The target is the methylated-DNA--[protein]-cysteine S-methyltransferase from Candidatus Paracaedibacteraceae.

Target sequence: MILNVIPKKKFDVTYAEQKKGLFSFGLYGVVEIHYTDDVLHRLAPAADQDCPPMPIFQKIVASGTDFQAEVWQYLLSVKQGETCSYSDVATAIGRPKAYRAVGQAVGANPVGILIPCHRILAKNQAIGGFAWGVDLKRKWLSIENI

Starting minibinder: MSKKEKKLKKKFKKAKKLFKEKKKELEEHPDEFDLNKLKKLRKFLDEDLPPDDELSEDFLEEIAPLIMIVNQKIQELENQ

Modelled complex:
């Protein structure tokens, strides 16, 4: 998966006409995506329903800051079956005390599942919170054998 | 303990108490958080808590997940 993060102004001009759709993403369930041709911009969970399988994407293009790009790029390196902490993220990007900024960047993740913010666990490997609910986070981690 | 150290310890204790109250409110009453209330909570977490260098790593590990959740909820509502 290739991730390209660009400034919002350039993103809005380049990708002004995005498609939106509901798709089945295997065991993760139904997702809503925003995309342009074969470039993915957004992925979020959606209500269960009949829909076609999600297209294959090799590239994500999103808007964000350089700091957000570093955080999301690190998350892409956290493989299925692995987890990390907020401290691990902060250390990996060379800012070992930037916990609050890391939290902000993780929460701004535009492409759930593929940029695997659900693989970040709280202190002592506690599941922590999740905007789409702890039950969904637990389900995604279980699919990944965690 | 110096006067500066005593003041900092009191500030940290107050910040931790207020953080726990706000966290509990979101966890127990998520339906009461519209976009405006979420943005106010984000501002509290970002600006009203002491800077990272005045907080323990243990407390920072508690703050980061809550900031993440609040930002994620705001993003979801703004994309509806």
């Amino acid at each position: 998966m290739i991730l390209n993060v660009i400034p919002k102004k350039k993103f809005d001009v380049t990708y002004a006409e995005q498609k939106k759709g509901l798709f089945s993403f295997g065991l993760y369930g139904v997702v809503e995506i925003h995309y342009t041709d074969d470039v993915l911009h957004r992925l979020a969970p959606a209500a269960d329903q009949d829909c076609p399988p999600m297209p294959i994407f090799q590239k994500i293009v999103a808007s964000g800051t350089d700091f957000q790009a570093e955080v999301w790029q690190y998350l892409l390196s956290v493989k299925q079956g692995e987890t990390c902490s907020y401290s691990d993220v902060a250390t990996a990007i060379g800012r070992p005390k930037a916990y609050r900024a890391v939290g902000q960047a993780v929460g701004a993740n535009p492409v759930g599942i593929l940029i695997p913010c659900h693989r970040i666990l709280a202190k002592n490997q506690a599941i922590g919170g999740f905007a789409w609910g702890v039950d969904l986070k637990r389900k995604w981690l279980s699919i990944e054998n965690i | 303990m110096s006067k500066k150290e005593k003041k900092l310890k009191k500030k940290f204790k107050k910040a931790k108490k207020l953080f726990k109250e706000k966290k509990k409110e979101l966890e127990e009453h998520p339906d009461e958080f519209d976009l405006n209330k979420l943005k106010k909570l984000r501002k509290f977490l970002d600006e009203d808590l002491p800077p990272d260098d005045e907080l323990s790593e243990d407390f920072l590990e508690e703050i980061a997940p809550l900031i993440m959740i609040v930002n994620q909820k705001i993003q979801e509502l703004e994309n509806q």

All structures and binding effects described here come from calculation, not from experiment.

## Step 1: E61A + A64W

This pair was predicted to bind far worse than the starting design, which remained the reference. In the binder's third helix, E61 had rested against target Y99, and A64 against target Y86 and Y99. The variant had no reliable docked structure. Tryptophan may have been too large for the space beside the tyrosines, but the loss of E61 could also have mattered.

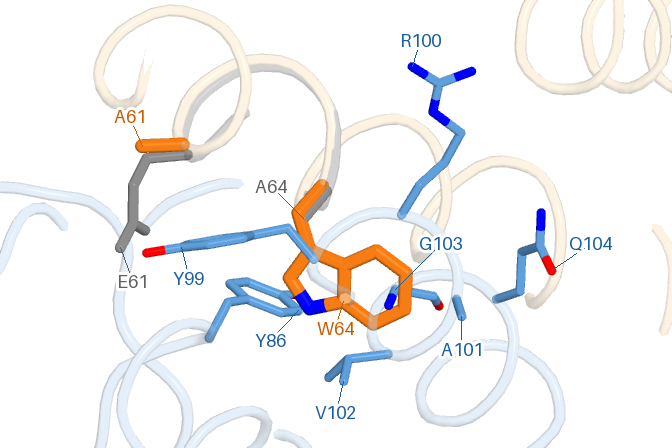
E61A + A64W overlaid on the earlier design's pose near target Y86 and Y99, with old side chains gray, new ones orange and target residues blue. Dashes in these pictures mark polar contacts in a single prediction; the description keeps to bonds found in a majority of the models.

## Step 2: D46N

Predicted affinity rose, and this variant became the reference. D46, in the binder's second helix, had hydrogen-bonded to target Q104 and, through its backbone, to target R100. N46 kept only the bond to Q104. A neutral amide can both donate and accept hydrogen bonds, which may suit a glutamine partner, although the contacts alone did not explain the gain.

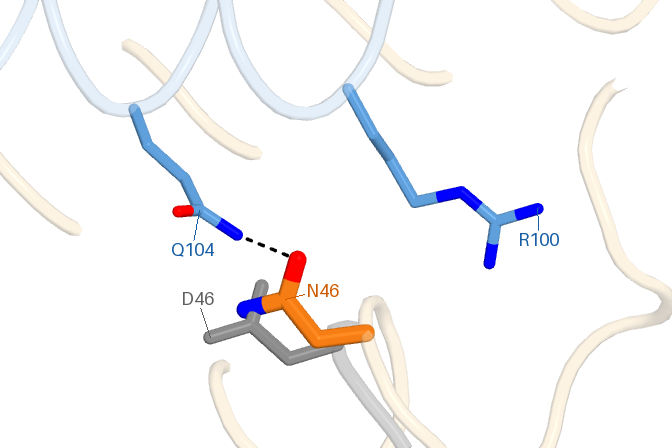
D46N with target R100 and Q104.

## Step 3: L49A

The calculation disfavored L49A, so it was dropped. Leucine and alanine at this binder loop position both only grazed target R100, and the variant even added a contact between binder E61 and target K123. The interface gave no clear reason for the decline. Perhaps the leucine helped support the loop itself.

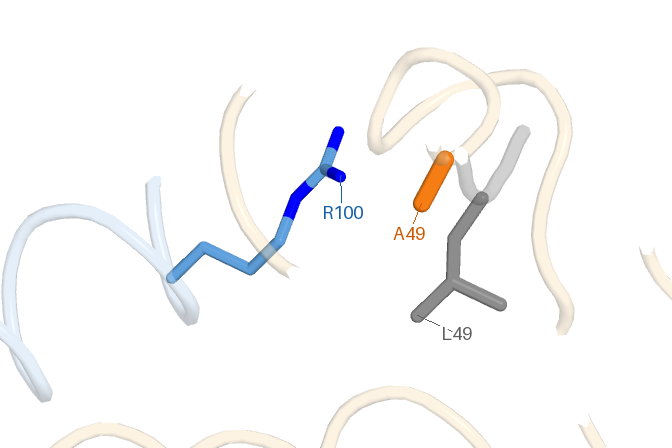
L49A beside target R100.

## Step 4: D52S + A64D

Predicted binding was much weaker, and the reference stood. D52, in the binder's loop, had formed a salt bridge with target R100, while binder A64 lay against target Y86 and Y99. No dependable model of the new complex emerged. Serine cannot supply the negative charge, and an aspartate at 64 would probably be costly to bury against aromatic rings. Either could have been responsible.

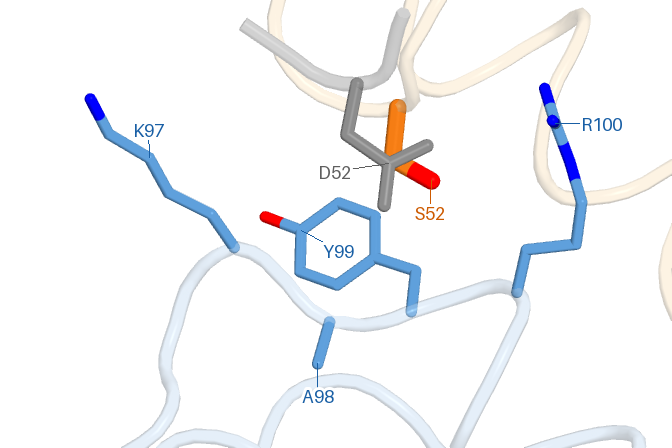
D52S near target K97, A98, Y99 and R100.

## Step 5: D58Y + E61K

These changes were predicted to be severely damaging and were not kept. Binder D58 had leaned on target K123 and formed a salt bridge with it, and binder E61 had touched target Y99. The variant could not be placed on the target with confidence. Removing both acids and adding a lysine plausibly spoiled the charge match near K123, though neither change was tested alone.

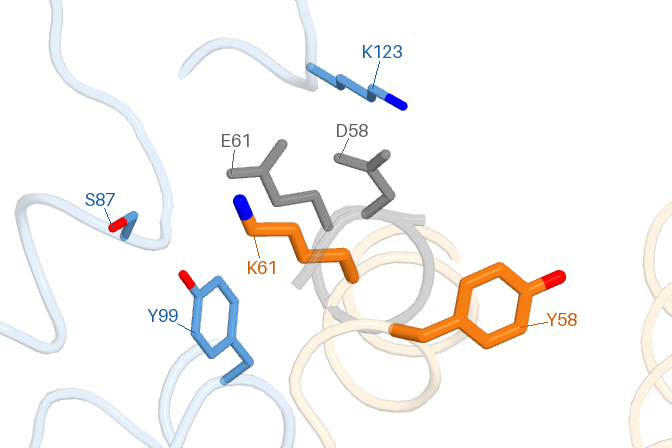
D58Y + E61K superimposed on the earlier design's pose, with target S87, Y99 and K123.

## Step 6: A64I

Predicted affinity fell sharply with this single change, and alanine stayed. Isoleucine still met target Y86 and Y99 and also reached target G103, but its neighbors lost ground. Binder P65 came off target Y86, binder I67 off target G103, and binder I69 off target G129. New hydrogen bonds from binder D52 to the backbone of target Y99 and R100 did not compensate.

The likely explanation is that the branched side chain wedged the helix out of its close fit. A residue can gain contacts of its own while making the whole interface worse.

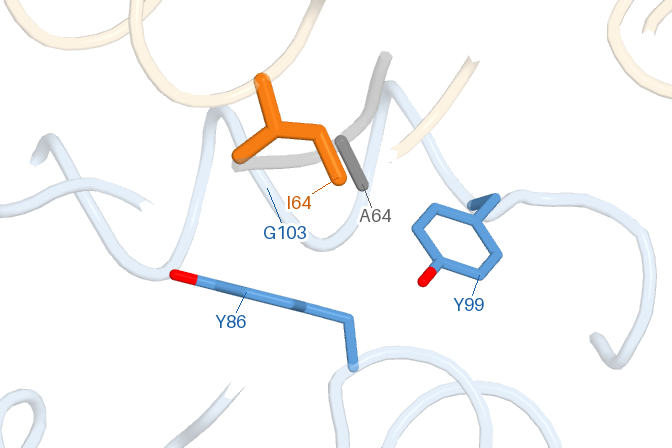
A64I among target Y86, Y99 and G103.

## Step 7: K7E + I69V

The pair was predicted to bind better, and both changes entered the reference. Position 7, in the binder's first helix, had no lasting contact with the target as either residue. In the third helix, I69 had been touching target G129, whereas the shorter V69 touched both G129 and F130. Valine may have settled more neatly against this target loop, but a contribution from the charge reversal at 7 could not be excluded.

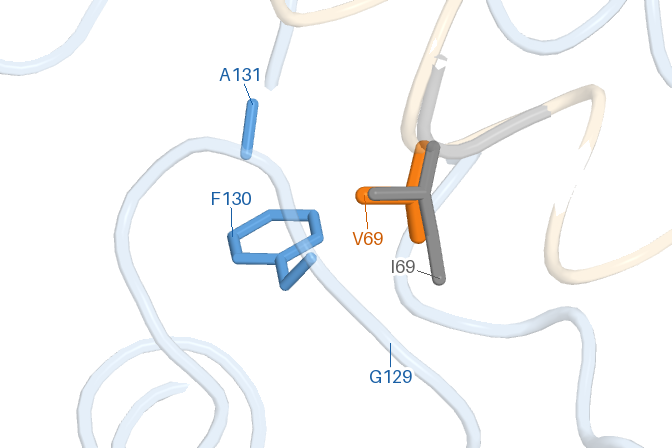
I69V next to target G129, F130 and A131.

## Step 8: K43Y

Predicted binding was essentially unchanged, and the reference was retained. Neither lysine nor tyrosine at this site in the binder's second helix engaged the target steadily. Elsewhere, the hydrogen bond between the backbones of binder Q72 and target G107 disappeared, apparently at little cost.

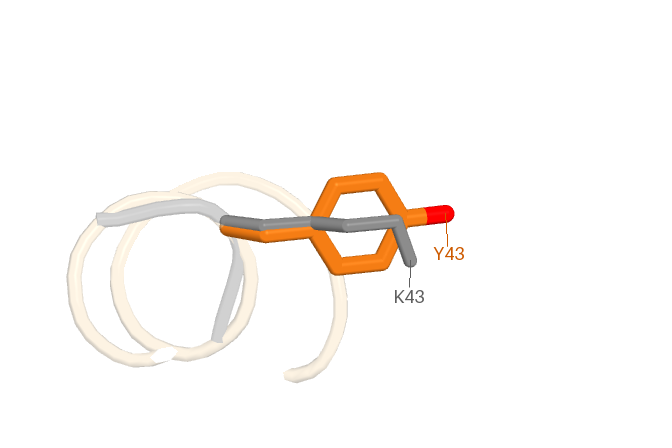
K43Y, with no target residue near enough to be drawn.

## Step 9: L60W + E61Y + P65L + Q72M

The calculation strongly disfavored this set, and none of it was carried forward. Binder L60 and E61 had lain against target Y99, and binder P65 against target Y86 and A122. Binder Q72 had contacted target G107, F130, A131 and W132, with hydrogen bonds to the backbone of G107 and A131.

The variant yielded no trustworthy binding geometry. Added bulk near the tyrosines and the loss of the glutamine amide were both plausible causes, but they could not be separated.

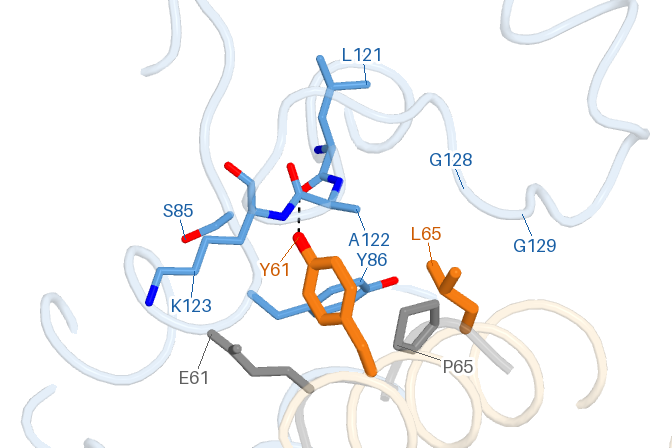
E61Y + P65L near target Y86, A122, K123 and G129.

## Step 10: F12E + K43Y + P51E + S56T

Predicted binding was stronger, and the whole set passed into the reference. Binder positions 12, 43 and 56 made no persistent target contact before or after, and loop position 51 only brushed target R100 as either proline or glutamate.

Direct contacts therefore did not account for the improvement. Extra negative charge may have suited a surface bearing target R100 and K123, or the binder's loop may have adopted a better shape. K43Y had made little difference alone, and the other changes were not isolated.

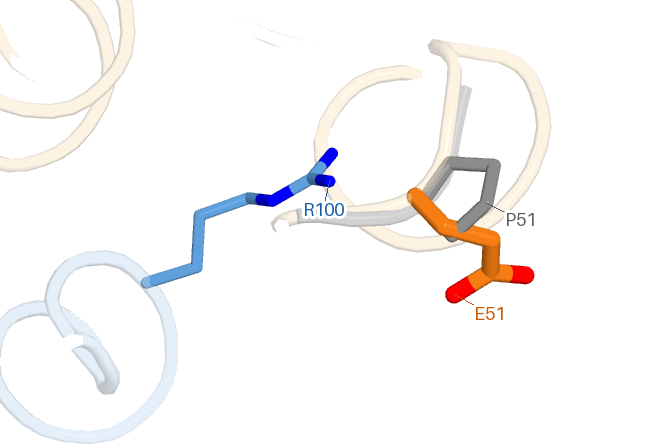
P51E beside target R100.

## Step 11: E57R + Q72I

This combination was predicted to bind much worse and was discarded. At binder position 57, arginine kept the glutamate's contact with target Y99 and added a hydrogen bond to it. At 72, isoleucine still touched target G107 and A131, but gave up the glutamine's hydrogen bonds to both, along with its contacts to target F130 and W132.

Binder E61 also moved from target K123 to S87, and binder P65 left target A122. The losses at 72 looked the likelier cause, although the charge reversal at 57 may have contributed.

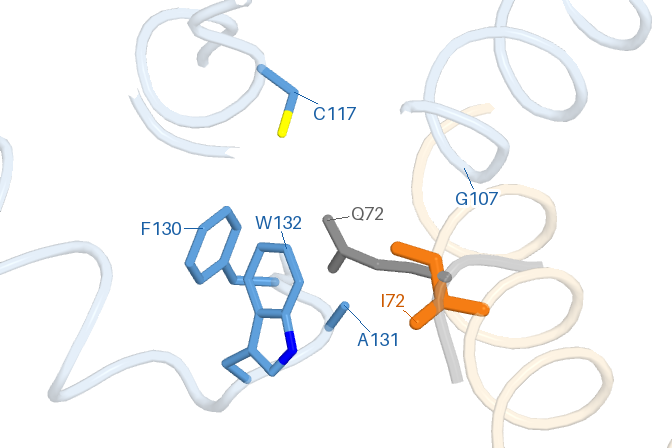
Q72I with target G107, F130, A131 and W132.

## Step 12: P50F + E61F + A64G + Q75R

Predicted affinity dropped steeply, leaving the reference as it was. The backbone of binder P50 had hydrogen-bonded to target R100. In the binder's third helix, E61 had contacted target Y99 and K123, A64 the target's Y86 and Y99, and Q75 target A108.

The calculation found no convincing arrangement for this variant. Glycine removes alanine's methyl group and tends to loosen a helix, while replacing proline can reshape a loop. No single change could be blamed.

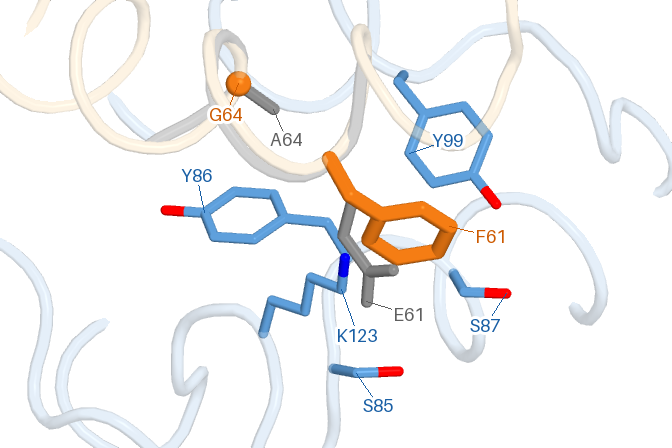
E61F + A64G placed on the earlier design's pose, near target Y86, Y99 and K123.

## Step 13: D58E + I67R

The changes were predicted to be highly damaging, and neither was adopted. Binder E58 preserved the salt bridge to target K123, though not the aspartate's close packing. Binder I67 had lain across target R100, G103 and Q104, whereas R67 lost Q104 and brought its positive charge close to R100.

Binder L45 and I63 lost their contacts with that arginine, and binder A64 left target Y99. Binder N46 and E51 picked up interactions with R100, but these were not enough. Charge repulsion at a formerly hydrophobic contact seemed the most likely problem.

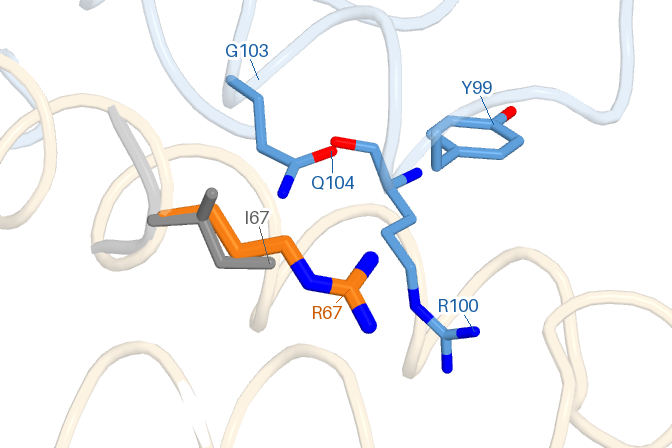
I67R near target Y99, R100, G103 and Q104.

## Step 14: E51L + I67W

Predicted binding was far weaker, so the reference held. Binder E51 had been only marginally in contact with target R100, while binder I67 had fitted against target R100, G103 and Q104. No credible complex was obtained for the variant. Tryptophan is hydrophobic but, like arginine, may be too large to lie against this target helix. The charge lost at 51 remained a possible contributor.

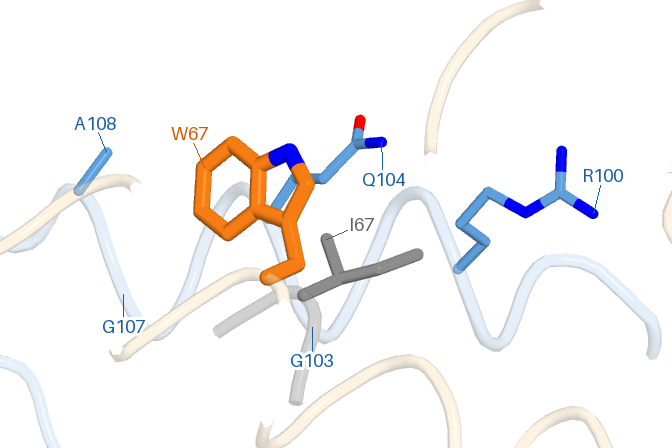
I67W beside target R100, G103, Q104 and G107.

## Step 15: E51G + E57M

This pair was predicted to be tolerated, with no clear gain, and was not taken forward. Binder G51 stayed at the fringe of target R100, and binder M57 rested on target Y99 as the glutamate had. Binder N46 stopped packing against target Q104, and binder Q72 lost its backbone bond to target G107.

Neither glutamate appeared essential. In hindsight, that pointed toward Q72I in step 11 and I67W in step 14, though different replacements need not behave alike.

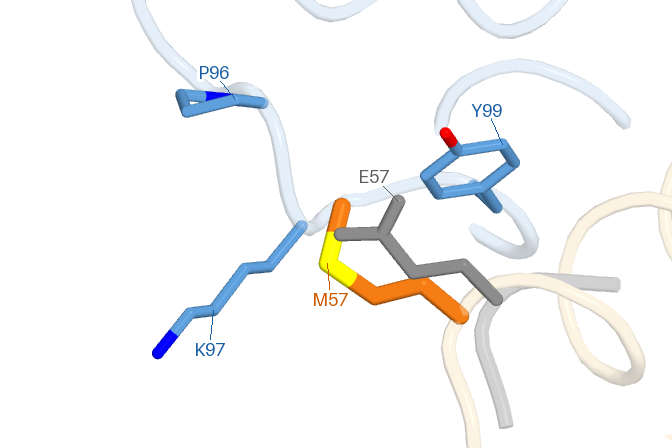
E57M near target P96, K97 and Y99.

## Step 16: Q72L

The calculation heavily disfavored Q72L, and glutamine was kept. Binder L72 preserved the backbone hydrogen bond with target G107 and still touched target G107, A131 and W132. However, it lost target F130 and the hydrogen bond to the backbone of A131. Binder M68 gained contact with target F130 and A131, while binder E61 and P65 lost target K123 and A122, respectively.

Here position 72 was changed alone. Leucine, isoleucine and methionine all lack glutamine's amide, and every variant carrying one of them there fared badly, suggesting that the target's loop backbone needs a polar partner.

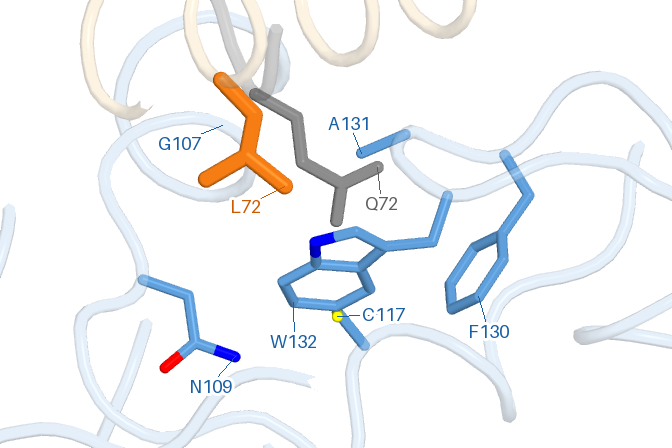
Q72L with target G107, F130, A131 and W132.

## What the predictions favor

The best design came from step 10 and carried K7E + F12E + K43Y + D46N + P51E + S56T + I69V. It had a confidently modelled interface and was predicted to bind far better than the starting design.

Final sequence: MSKKEKELKKKEKKAKKLFKEKKKELEEHPDEFDLNKLKKLRYFLNEDLPEDDELTEDFLEEIAPLIMVVNQKIQELENQ

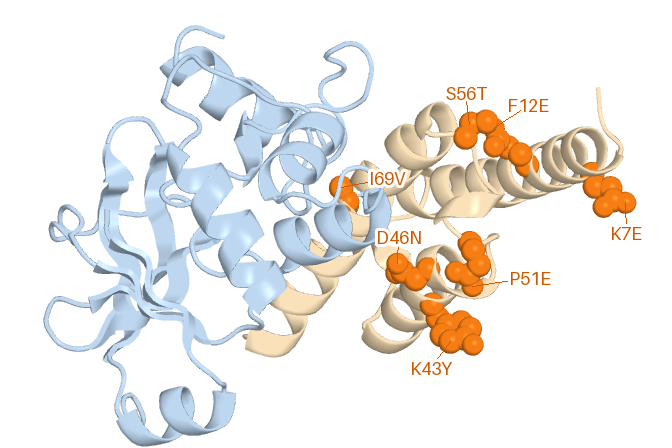
The final complex, with the target pale blue, the binder pale orange and side chains that differ from the start shown as orange spheres.

The predictions favor a closely seated third helix on the binder. That means a small alanine at 64 against target Y86 and Y99, a medium hydrophobic residue such as isoleucine at 67 beside target R100 and G103, and a hydrogen-bonding glutamine at 72 for the backbone of target A131. Valine suited binder position 69, although it arrived with another change. Binder M68, never varied, lay across target Y86, G103, V106 and G107.

Around this core, the calculations favor asparagine at binder position 46 facing target Q104, and leucine over alanine at 49. They also support keeping binder D52 opposite target R100, and binder D58 and E61 near target K123, though these acids were only ever replaced alongside other changes. Binder positions 43, 51 and 57 appeared more forgiving.

The predictions argue against bulk at binder positions 64 and 67, positive charge next to target R100, and a hydrophobic replacement for binder Q72.